Scientist: The target is a putative quinol monooxygenase from Dehalobacter sp. DCM, possibly just one domain, and the binder is a nanobody, numbered sequentially along its chain.

Target sequence: MFQHILVVKIKEGALDSIIKAANIAAEATRKEPGNIFYNLLQPVEAADTVIFVEGWENESDFLVHVNGAACQKFGETMDPAVAGVPQAYACRVLA

Starting nanobody: QVQLVESGGGLVQAGGSLRLSCGASGTSFPVLKMGWYRQASGKQRELVASILLLGDTEYADSVKGRFTISRDNAKNTVYLQMNSLKPEDTAVYYCKAEAIGLWGLKDYWGQGTQVTVSS

Folding the sequences together gives this model.
């Protein structure tokens, strides 16, 4: 099992467009082979931050996903909305 | 931007061994897949071996049992141990890294290192 966590600071006013685009991306992603879950989160103490958490059966399924159309389409929304440098964690599941 | 630095190529007699190294720098994003490709004179570049972040590997049939790919994730470095070398293994060997960009994978290539196997 493979999990990926992406932490993104966002520009003021971008959240609504991100939520709309993320709902479309999540619907497509959850149908992809090997997807276990796909969630967009906001820390309750950090309104300028969104977190994507994804679970995949295999790392190779995640690689197919990141090369896919759903990711490219979502990137068109996210590129102008990002403030600063995102942080990403590629994780094995320990427990 | 990912920068790749290759080393370990050279001239070796058939039956000999070489070890290639490639270090990746210049990214705070995970380098999900690293690998080695080769291009012999007059031919297309072909996959030799690749390795995912969690260690899953793929090899070209022509090198299985002779070549071993490995990686050190703390150093973002990939290695190719080449044993029982044949003249047909003569090529320029290129390191490839596939790193997450913001919303997709970006491919990065090294400049290549020559491997020459004499009979």
């Amino acid at each position: 099992m493979f999990q990926h966590i992406l932490v993104v600071k966002i520009k003021e006013g971008a959240l609504d467009s991100i939520i709309k685009a993320a709902n479309i991306a999540a619907e497509a992603t959850r149908k992809e082979p090997g997807n276990i879950f796909y969630n967009l989160l906001q820390p309750v103490e950090a309104a300028d931050t969104v977190i994507f958490v994804e679970g995949w059966e295999n790392e190779s399924d995640f690689l197919v996903h990141v090369n896919g159309a759903a990711c490219q389409k979502f990137g068109e929304t996210m590129d102008p909305a990002v403030a600063g440098v995102p942080q990403a964690y590629a994780c094995r599941v320990l427990a | 931007q990912v920068q790749l630095v290759e080393s370990g190529g050279g001239l070796v007699q058939a039956g000999g061994s070489l070890r290639l190294s490639c270090g990746a720098s210049g990214t705070s994003f995970p380098v999900l897949k690293m690998g080695w490709y080769r291009q012999a004179s007059g031919k297309q570049r072909e996959l030799v071996a690749s390795i995912l972040l969690l260690g899953d590997t793929e090899y070209a049939d022509s090198v299985k049992g002779r070549f071993t790919i490995s990686r050190d994730n703390a150093k973002n470095t990939v290695y190719l141990q080449m044993n029982s070398l044949k003249p047909e293994d003569t090529a320029v060997y290129y390191c490839k890294a596939e790193a997450i960009g913001l919303w997709g994978l970006k491919d990065y290539w090294g400049q290549g290192t020559q491997v020459t196997v004499s009979s």

What does the site look like?

Colleague: It combines target helices, including E59, F62, L63, V66 and F74, with strands bearing F2, L6 and A88 to R92, and loop residues such as P86. All structures and binding effects here are computed, not measured. Each design is compared with the best so far, the reference.

Scientist: Take L32W+L53N+W103F. The binder's L32 rests on target F62 and L63, and its L53 backbone hydrogen-bonds to E59. Its W103 lies against L6, F52, F74, G75 and M78, hydrogen-bonding to D79. Are these mutations likely to reinforce the interaction?

Colleague: No, it is likely much undermined. No reliable pose emerges. Shrinking the tryptophan could leave a hydrophobic gap, but any of the mutations might be responsible.

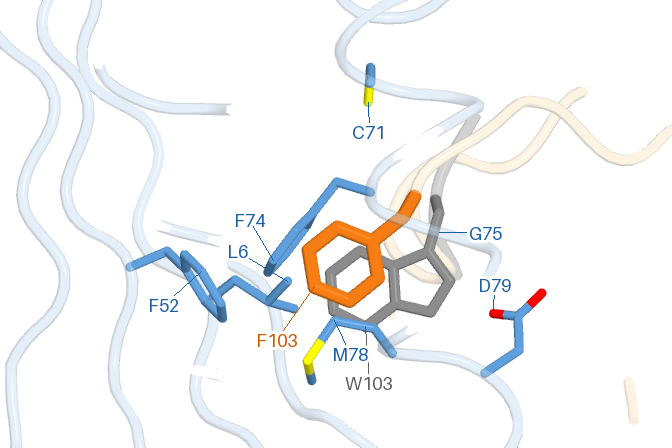
W103F beside target L6, F52, F74, M78 and D79, with the old side chain gray, the new one orange and the target's residues blue. These views use one predicted model apiece and draw its polar contacts as dashes; the text counts only contacts that most of the models share.

Scientist: The binder's G101, in CDR3, has no stable contact with the target. Does G101P weaken binding?

Colleague: No, it is predicted to strengthen it, and this becomes the reference. Proline makes no lasting contact either, so contacts don't explain the gain. Its ring may stiffen the loop in a useful shape.

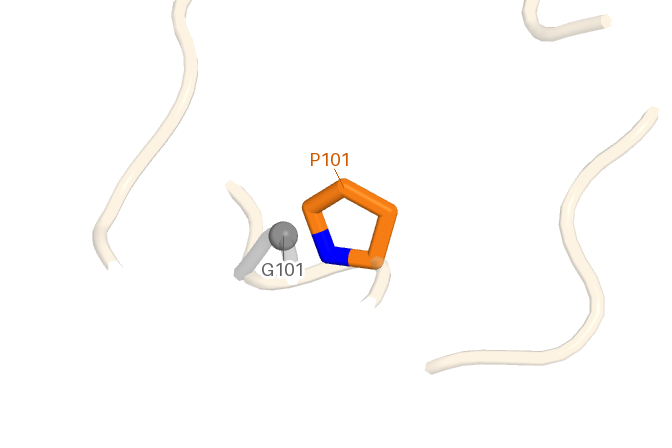
G101P, with no target residue near enough to draw.

Scientist: In CDR1, the binder's P30 lies on target A88, Y89 and A90. With P30K, would binding suffer?

Colleague: Yes, predicted binding suffers. Lysine keeps only A88. A compact ring probably suits this strand better than a flexible, charged chain.

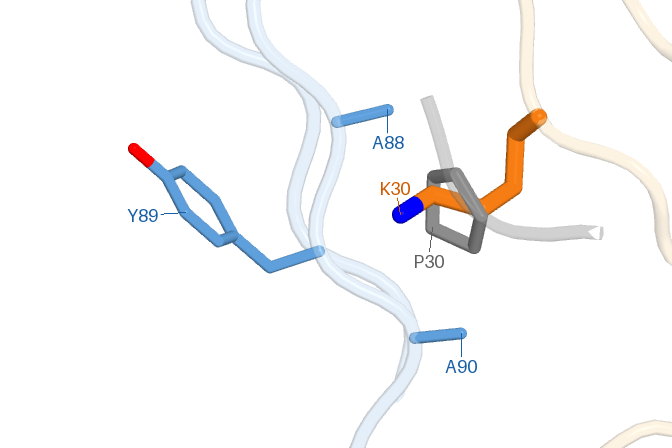
P30K with target A88, Y89 and A90.

Scientist: Tell me whether L52N+L53F+W103Y improves affinity. The binder's L52 covers target E59, S60 and L63, L53 has its backbone bond to E59, and W103 sits among L6, F52, F74, G75 and M78.

Colleague: No, predicted affinity drops sharply, and the placement becomes uncertain. Two hydrophobic contact residues become smaller or more polar, which plausibly costs packing, though their effects can't be separated here.

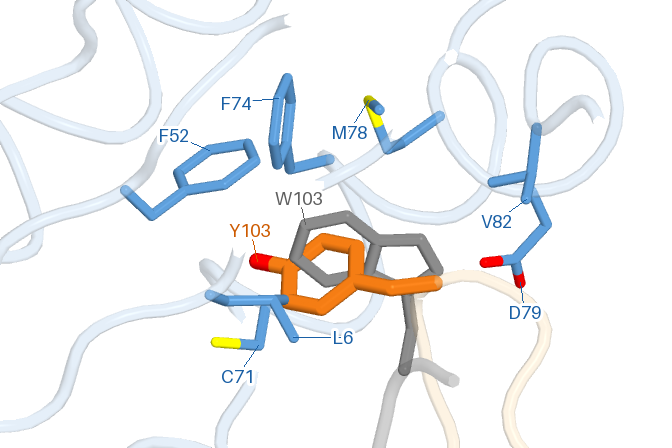
W103Y with target L6, F52, F74 and M78.

Scientist: Is L52G+L53F+L105P likely to reinforce the interaction? The binder's L52 and L53 both meet target E59, and its L105 leans on V66 and N67.

Colleague: No, it is likely badly undermined, with no trustworthy pose. Glycine removes a side chain from the interface and proline restricts the CDR3 backbone; either could hurt.

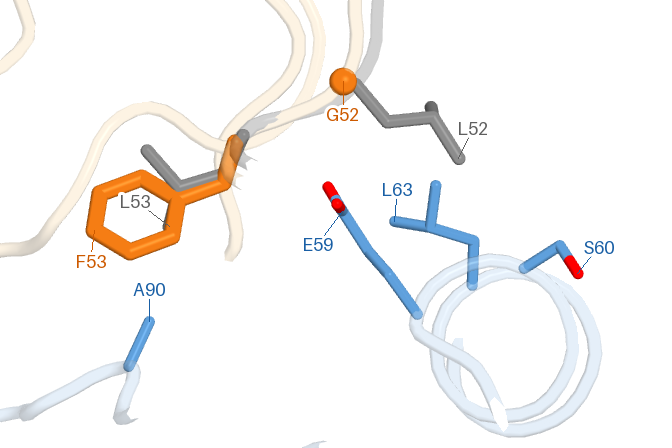
L53F+L52G with target E59, S60, L63 and A90.

Scientist: The binder's K33 only grazes target L63. Does K33L weaken binding?

Colleague: No, predicted binding looks about the same, so the reference stays. Leucine does settle against L63, but that added contact apparently counts for little.

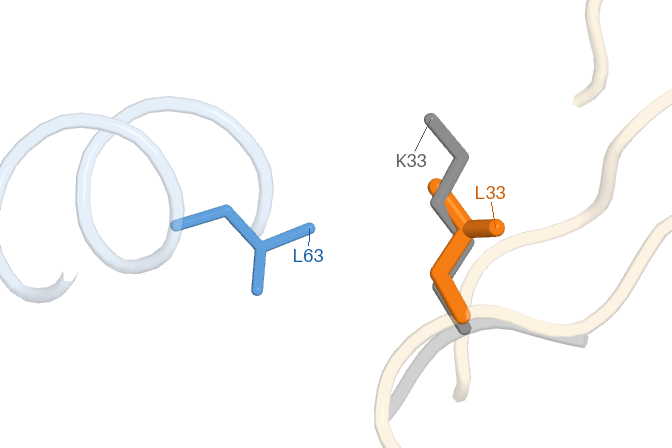
K33L with target L63.

Scientist: With S28F+P30S+K33I, would binding suffer? The binder's S28 brushes target V85, P30 covers A88 to A90, and K33 skims L63.

Colleague: Yes, heavily, by the prediction. Binder I33 meets L63, but F28 finds no steady partner and S30 merely brushes H4. The binder's L52 also loses S60, and I100 loses V66. Giving up the strand contact is a plausible cause.

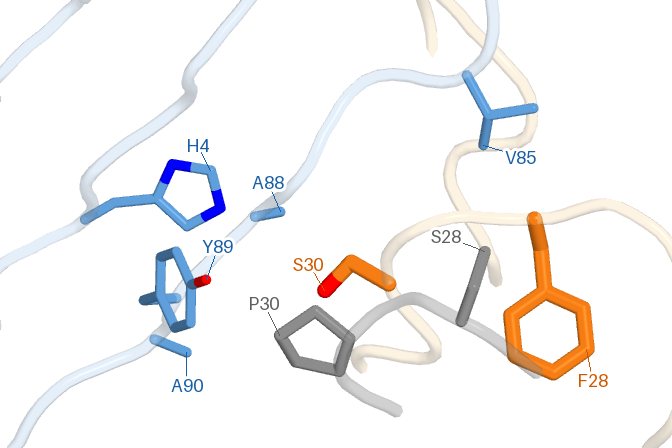
P30S+S28F with target H4, V85 and A88 to A90.

Scientist: The binder's L53 holds target E59 through its backbone. Does L53Y improve affinity?

Colleague: No, predicted affinity is roughly steady, and the mutation isn't kept. Tyrosine retains the backbone bond and reaches A90, while binder L54 stops packing against E59. The gain and loss may cancel.

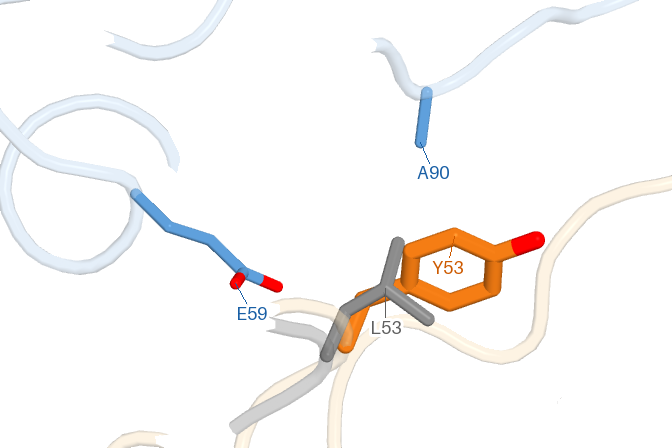
L53Y with target E59 and A90.

Scientist: Is P30V+L52F+L102F likely to reinforce the interaction? The binder's P30 touches target A88 to A90, L52 touches E59, S60 and L63, and L102 touches V82 and P86.

Colleague: No, it is likely greatly undermined. Valine keeps only A88, and the phenylalanines lose L63 and V82 respectively. Binder L54 loses its packing on E59, although L105 gains a backbone hydrogen bond with V66. Shape seems to matter beyond hydrophobicity.

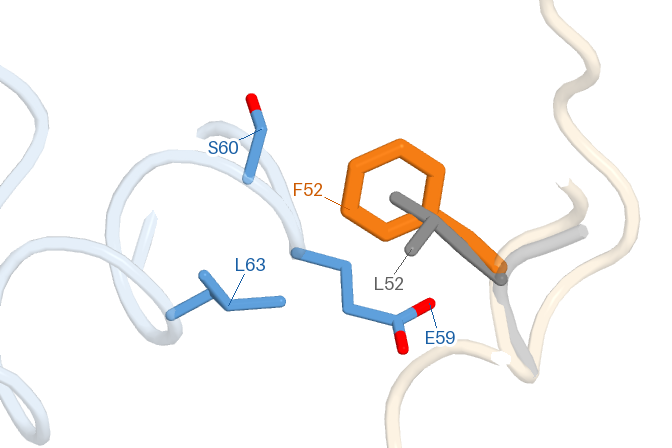
L52F with target E59, S60 and L63.

Scientist: Does P30W weaken binding, given the proline's place on target A88 to A90?

Colleague: Yes, it is predicted to. Tryptophan contacts L6, P86 and A88 but leaves Y89 and A90, and binder I100 loses F62. The bulky ring may disturb the neighboring fit.

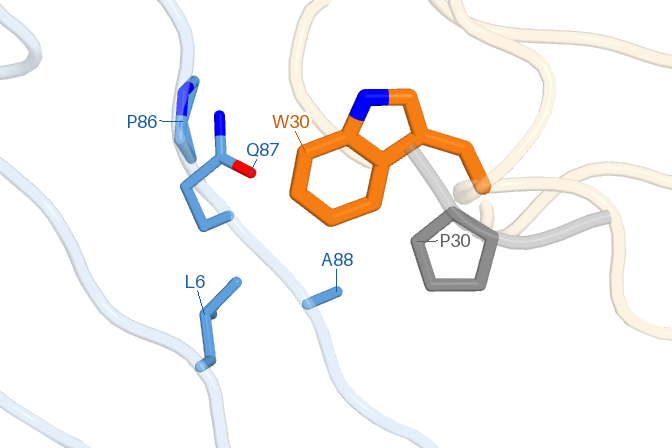
P30W with target L6, P86, Q87 and A88, the old binder overlaid on the new pose.

Scientist: With L54R+G104M, would binding suffer? The binder's L54 lies against target F2, E59 and R92, with a backbone bond to E59, while G104 hardly reaches V66.

Colleague: Yes, severely in the prediction, which finds no dependable pose. Arginine might be repelled by R92, or methionine might constrain the loop.

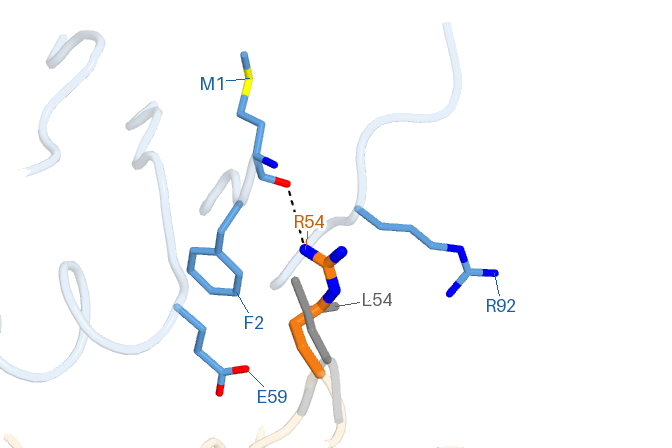
L54R with target M1, F2, E59 and R92.

Scientist: Tell me whether L53S+D107E improves affinity. The binder's L53 makes its backbone bond to target E59, and D107 has no regular contact.

Colleague: Yes, predicted affinity improves, making this the reference. Serine keeps the backbone bond and adds a hydrogen bond to E59, while binder E107 stays off the target. A hydroxyl suits a carboxylate, so serine is the likelier contributor, though it isn't tested alone.

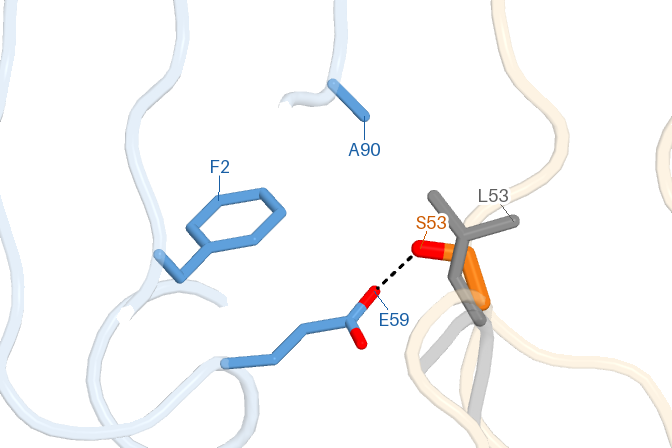
L53S with target F2, E59 and A90.

Scientist: Is S28D+F29D likely to reinforce the interaction? The binder's S28 skims target V85, and F29 has no stable contact in this reference.

Colleague: No, it is likely undermined. Neither aspartate engages the target, and binder L102 loses V82. Negative charges may be unwelcome near this nonpolar target loop.

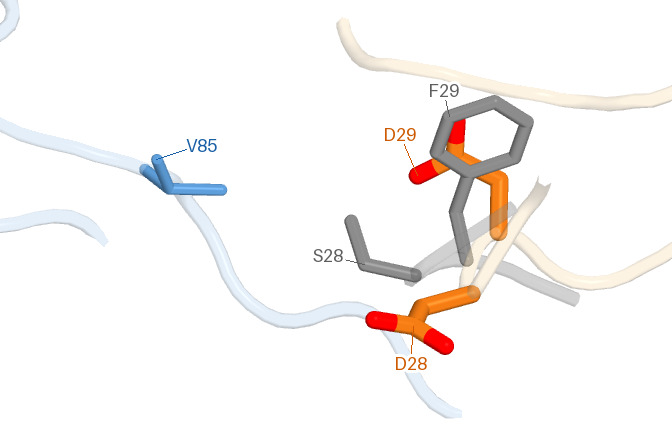
S28D+F29D with target V85.

Scientist: Does L52N alone weaken binding? That binder leucine spans target E59, S60 and L63.

Colleague: Yes, predicted binding falls steeply. Asparagine retains only E59, and binder L105 loses V66. Leucine's nonpolar shape probably seats CDR2 on the helix, and its loss could account for much of the drop with L52N+L53F+W103Y.

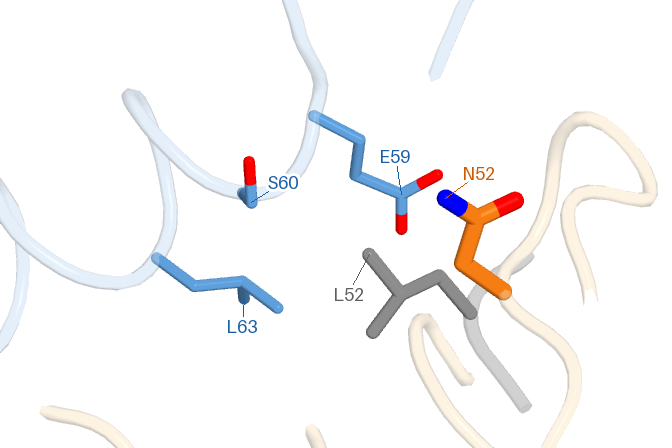
L52N with target E59, S60 and L63.

Scientist: With P30V+L105D, would binding suffer? The binder's P30 sits on target A88 to A90, and L105 on V66 and N67.

Colleague: Yes, a large loss is expected. Valine again holds only A88, and aspartate has no lasting contact. A charge is probably a poor partner for V66, but both mutations shed packing.

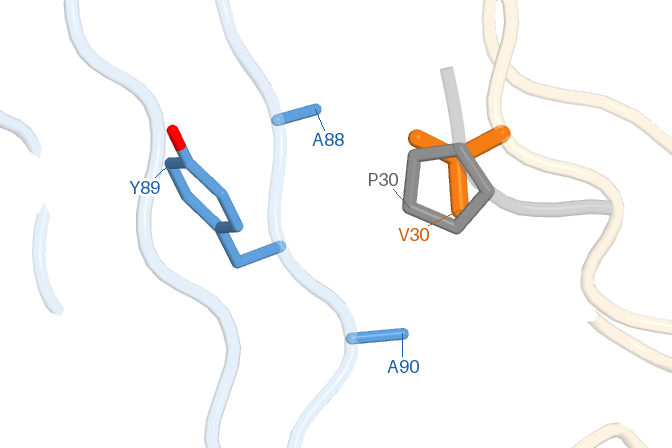
P30V with target A88, Y89 and A90.

Scientist: Does F29D+P30L improve affinity? The binder's F29 has no steady partner, and P30 has its usual stretch of target strand.

Colleague: No, predicted affinity drops. Aspartate remains unengaged, yet leucine keeps A88, Y89 and A90, binder W103 gains a hydrogen bond to D79, and L105 reaches L63. The contacts don't explain the loss; the new charge or a looser CDR1 might.

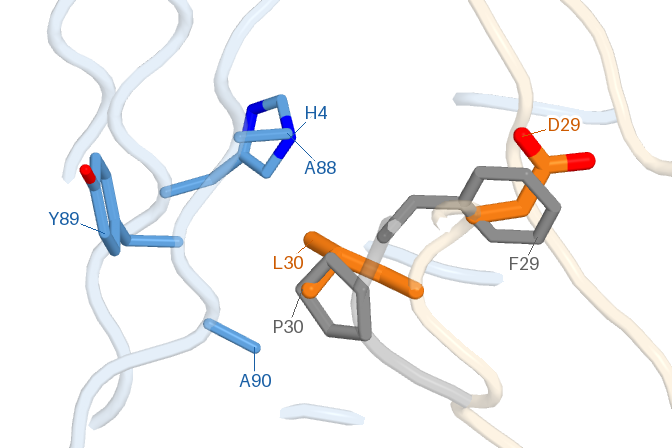
P30L+F29D with target H4 and A88 to A90.

Scientist: Is S28W+P30Y+L32M likely to reinforce the interaction? The binder's S28 grazes target V85, P30 covers A88 to A90, and L32 meets F62 and L63.

Colleague: No, it is likely much undermined. Tryptophan rests on V85, methionine keeps F62 and L63, and tyrosine hydrogen-bonds to H4 while touching H4, A88 and A90. Contact with Y89 goes, as does binder I100's with V66. The new contacts may come at the expense of CDR1's shape.

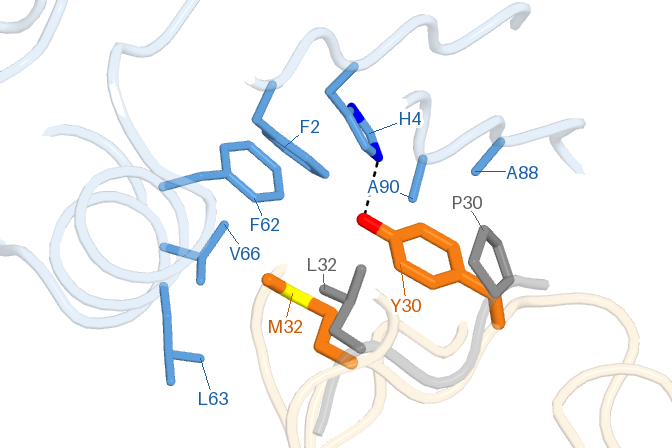
L32M+P30Y with target H4, F62, L63, A88 and A90.

Scientist: Does A99I+I100L+G104K weaken binding? The binder's I100 lies against target F62 and V66, while A99 and G104 make no stable contact.

Colleague: No, it is predicted to strengthen it, and becomes the reference. Leucine keeps F62 and V66, and neither I99 nor K104 engages the target. Binder F29 gains P86, and L105 trades N67 for L63. CDR3 may settle more snugly, but no single mutation can take the credit.

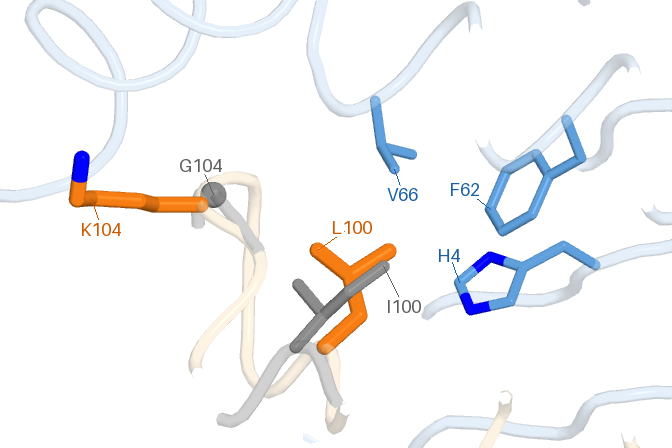
I100L+G104K with target H4, F62 and V66.

Scientist: Which design comes out best overall?

Colleague: That one, carrying L53S+A99I+I100L+G101P+G104K+D107E. Its predicted binding is far better than the starting nanobody's, with a confidently modelled interface.

Final nanobody: QVQLVESGGGLVQAGGSLRLSCGASGTSFPVLKMGWYRQASGKQRELVASILSLGDTEYADSVKGRFTISRDNAKNTVYLQMNSLKPEDTAVYYCKAEILPLWKLKEYWGQGTQVTVSS

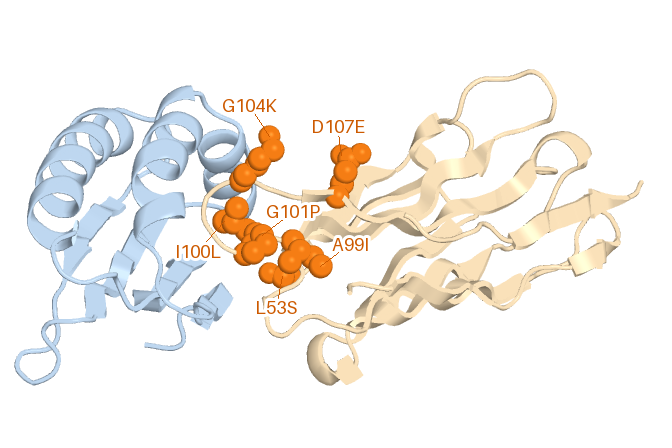
The final complex, with the target pale blue, the binder pale orange and side chains that differ from the start as orange spheres.

Scientist: So what does this target want from a binder?

Colleague: The predictions favor a mostly nonpolar face. On the binder, keep leucine at 52 against the target's E59, S60 and L63, and proline at 30 against A88 to A90; single mutations support both. The best design also has binder W103 among target L6, F52, F74, G75 and M78, leucines at 32, 100 and 105 on the helix bearing F62, L63 and V66, L54 against F2 and R92, and L102 and F29 by P86. Those preferences are less certain, because they change only in combinations.

Target E59 is the polar anchor, taking backbone hydrogen bonds from binder positions 53 and 54 and apparently welcoming serine at 53. Proline at 101 is favored without any steady contact, perhaps for loop shape. The predictions argue against replacing P30, putting polar or charged side chains in place of the contact leucines at 52, 54 and 105, shrinking W103, or adding aspartates to CDR1. Extra bulk and extra contacts do not by themselves improve predicted binding.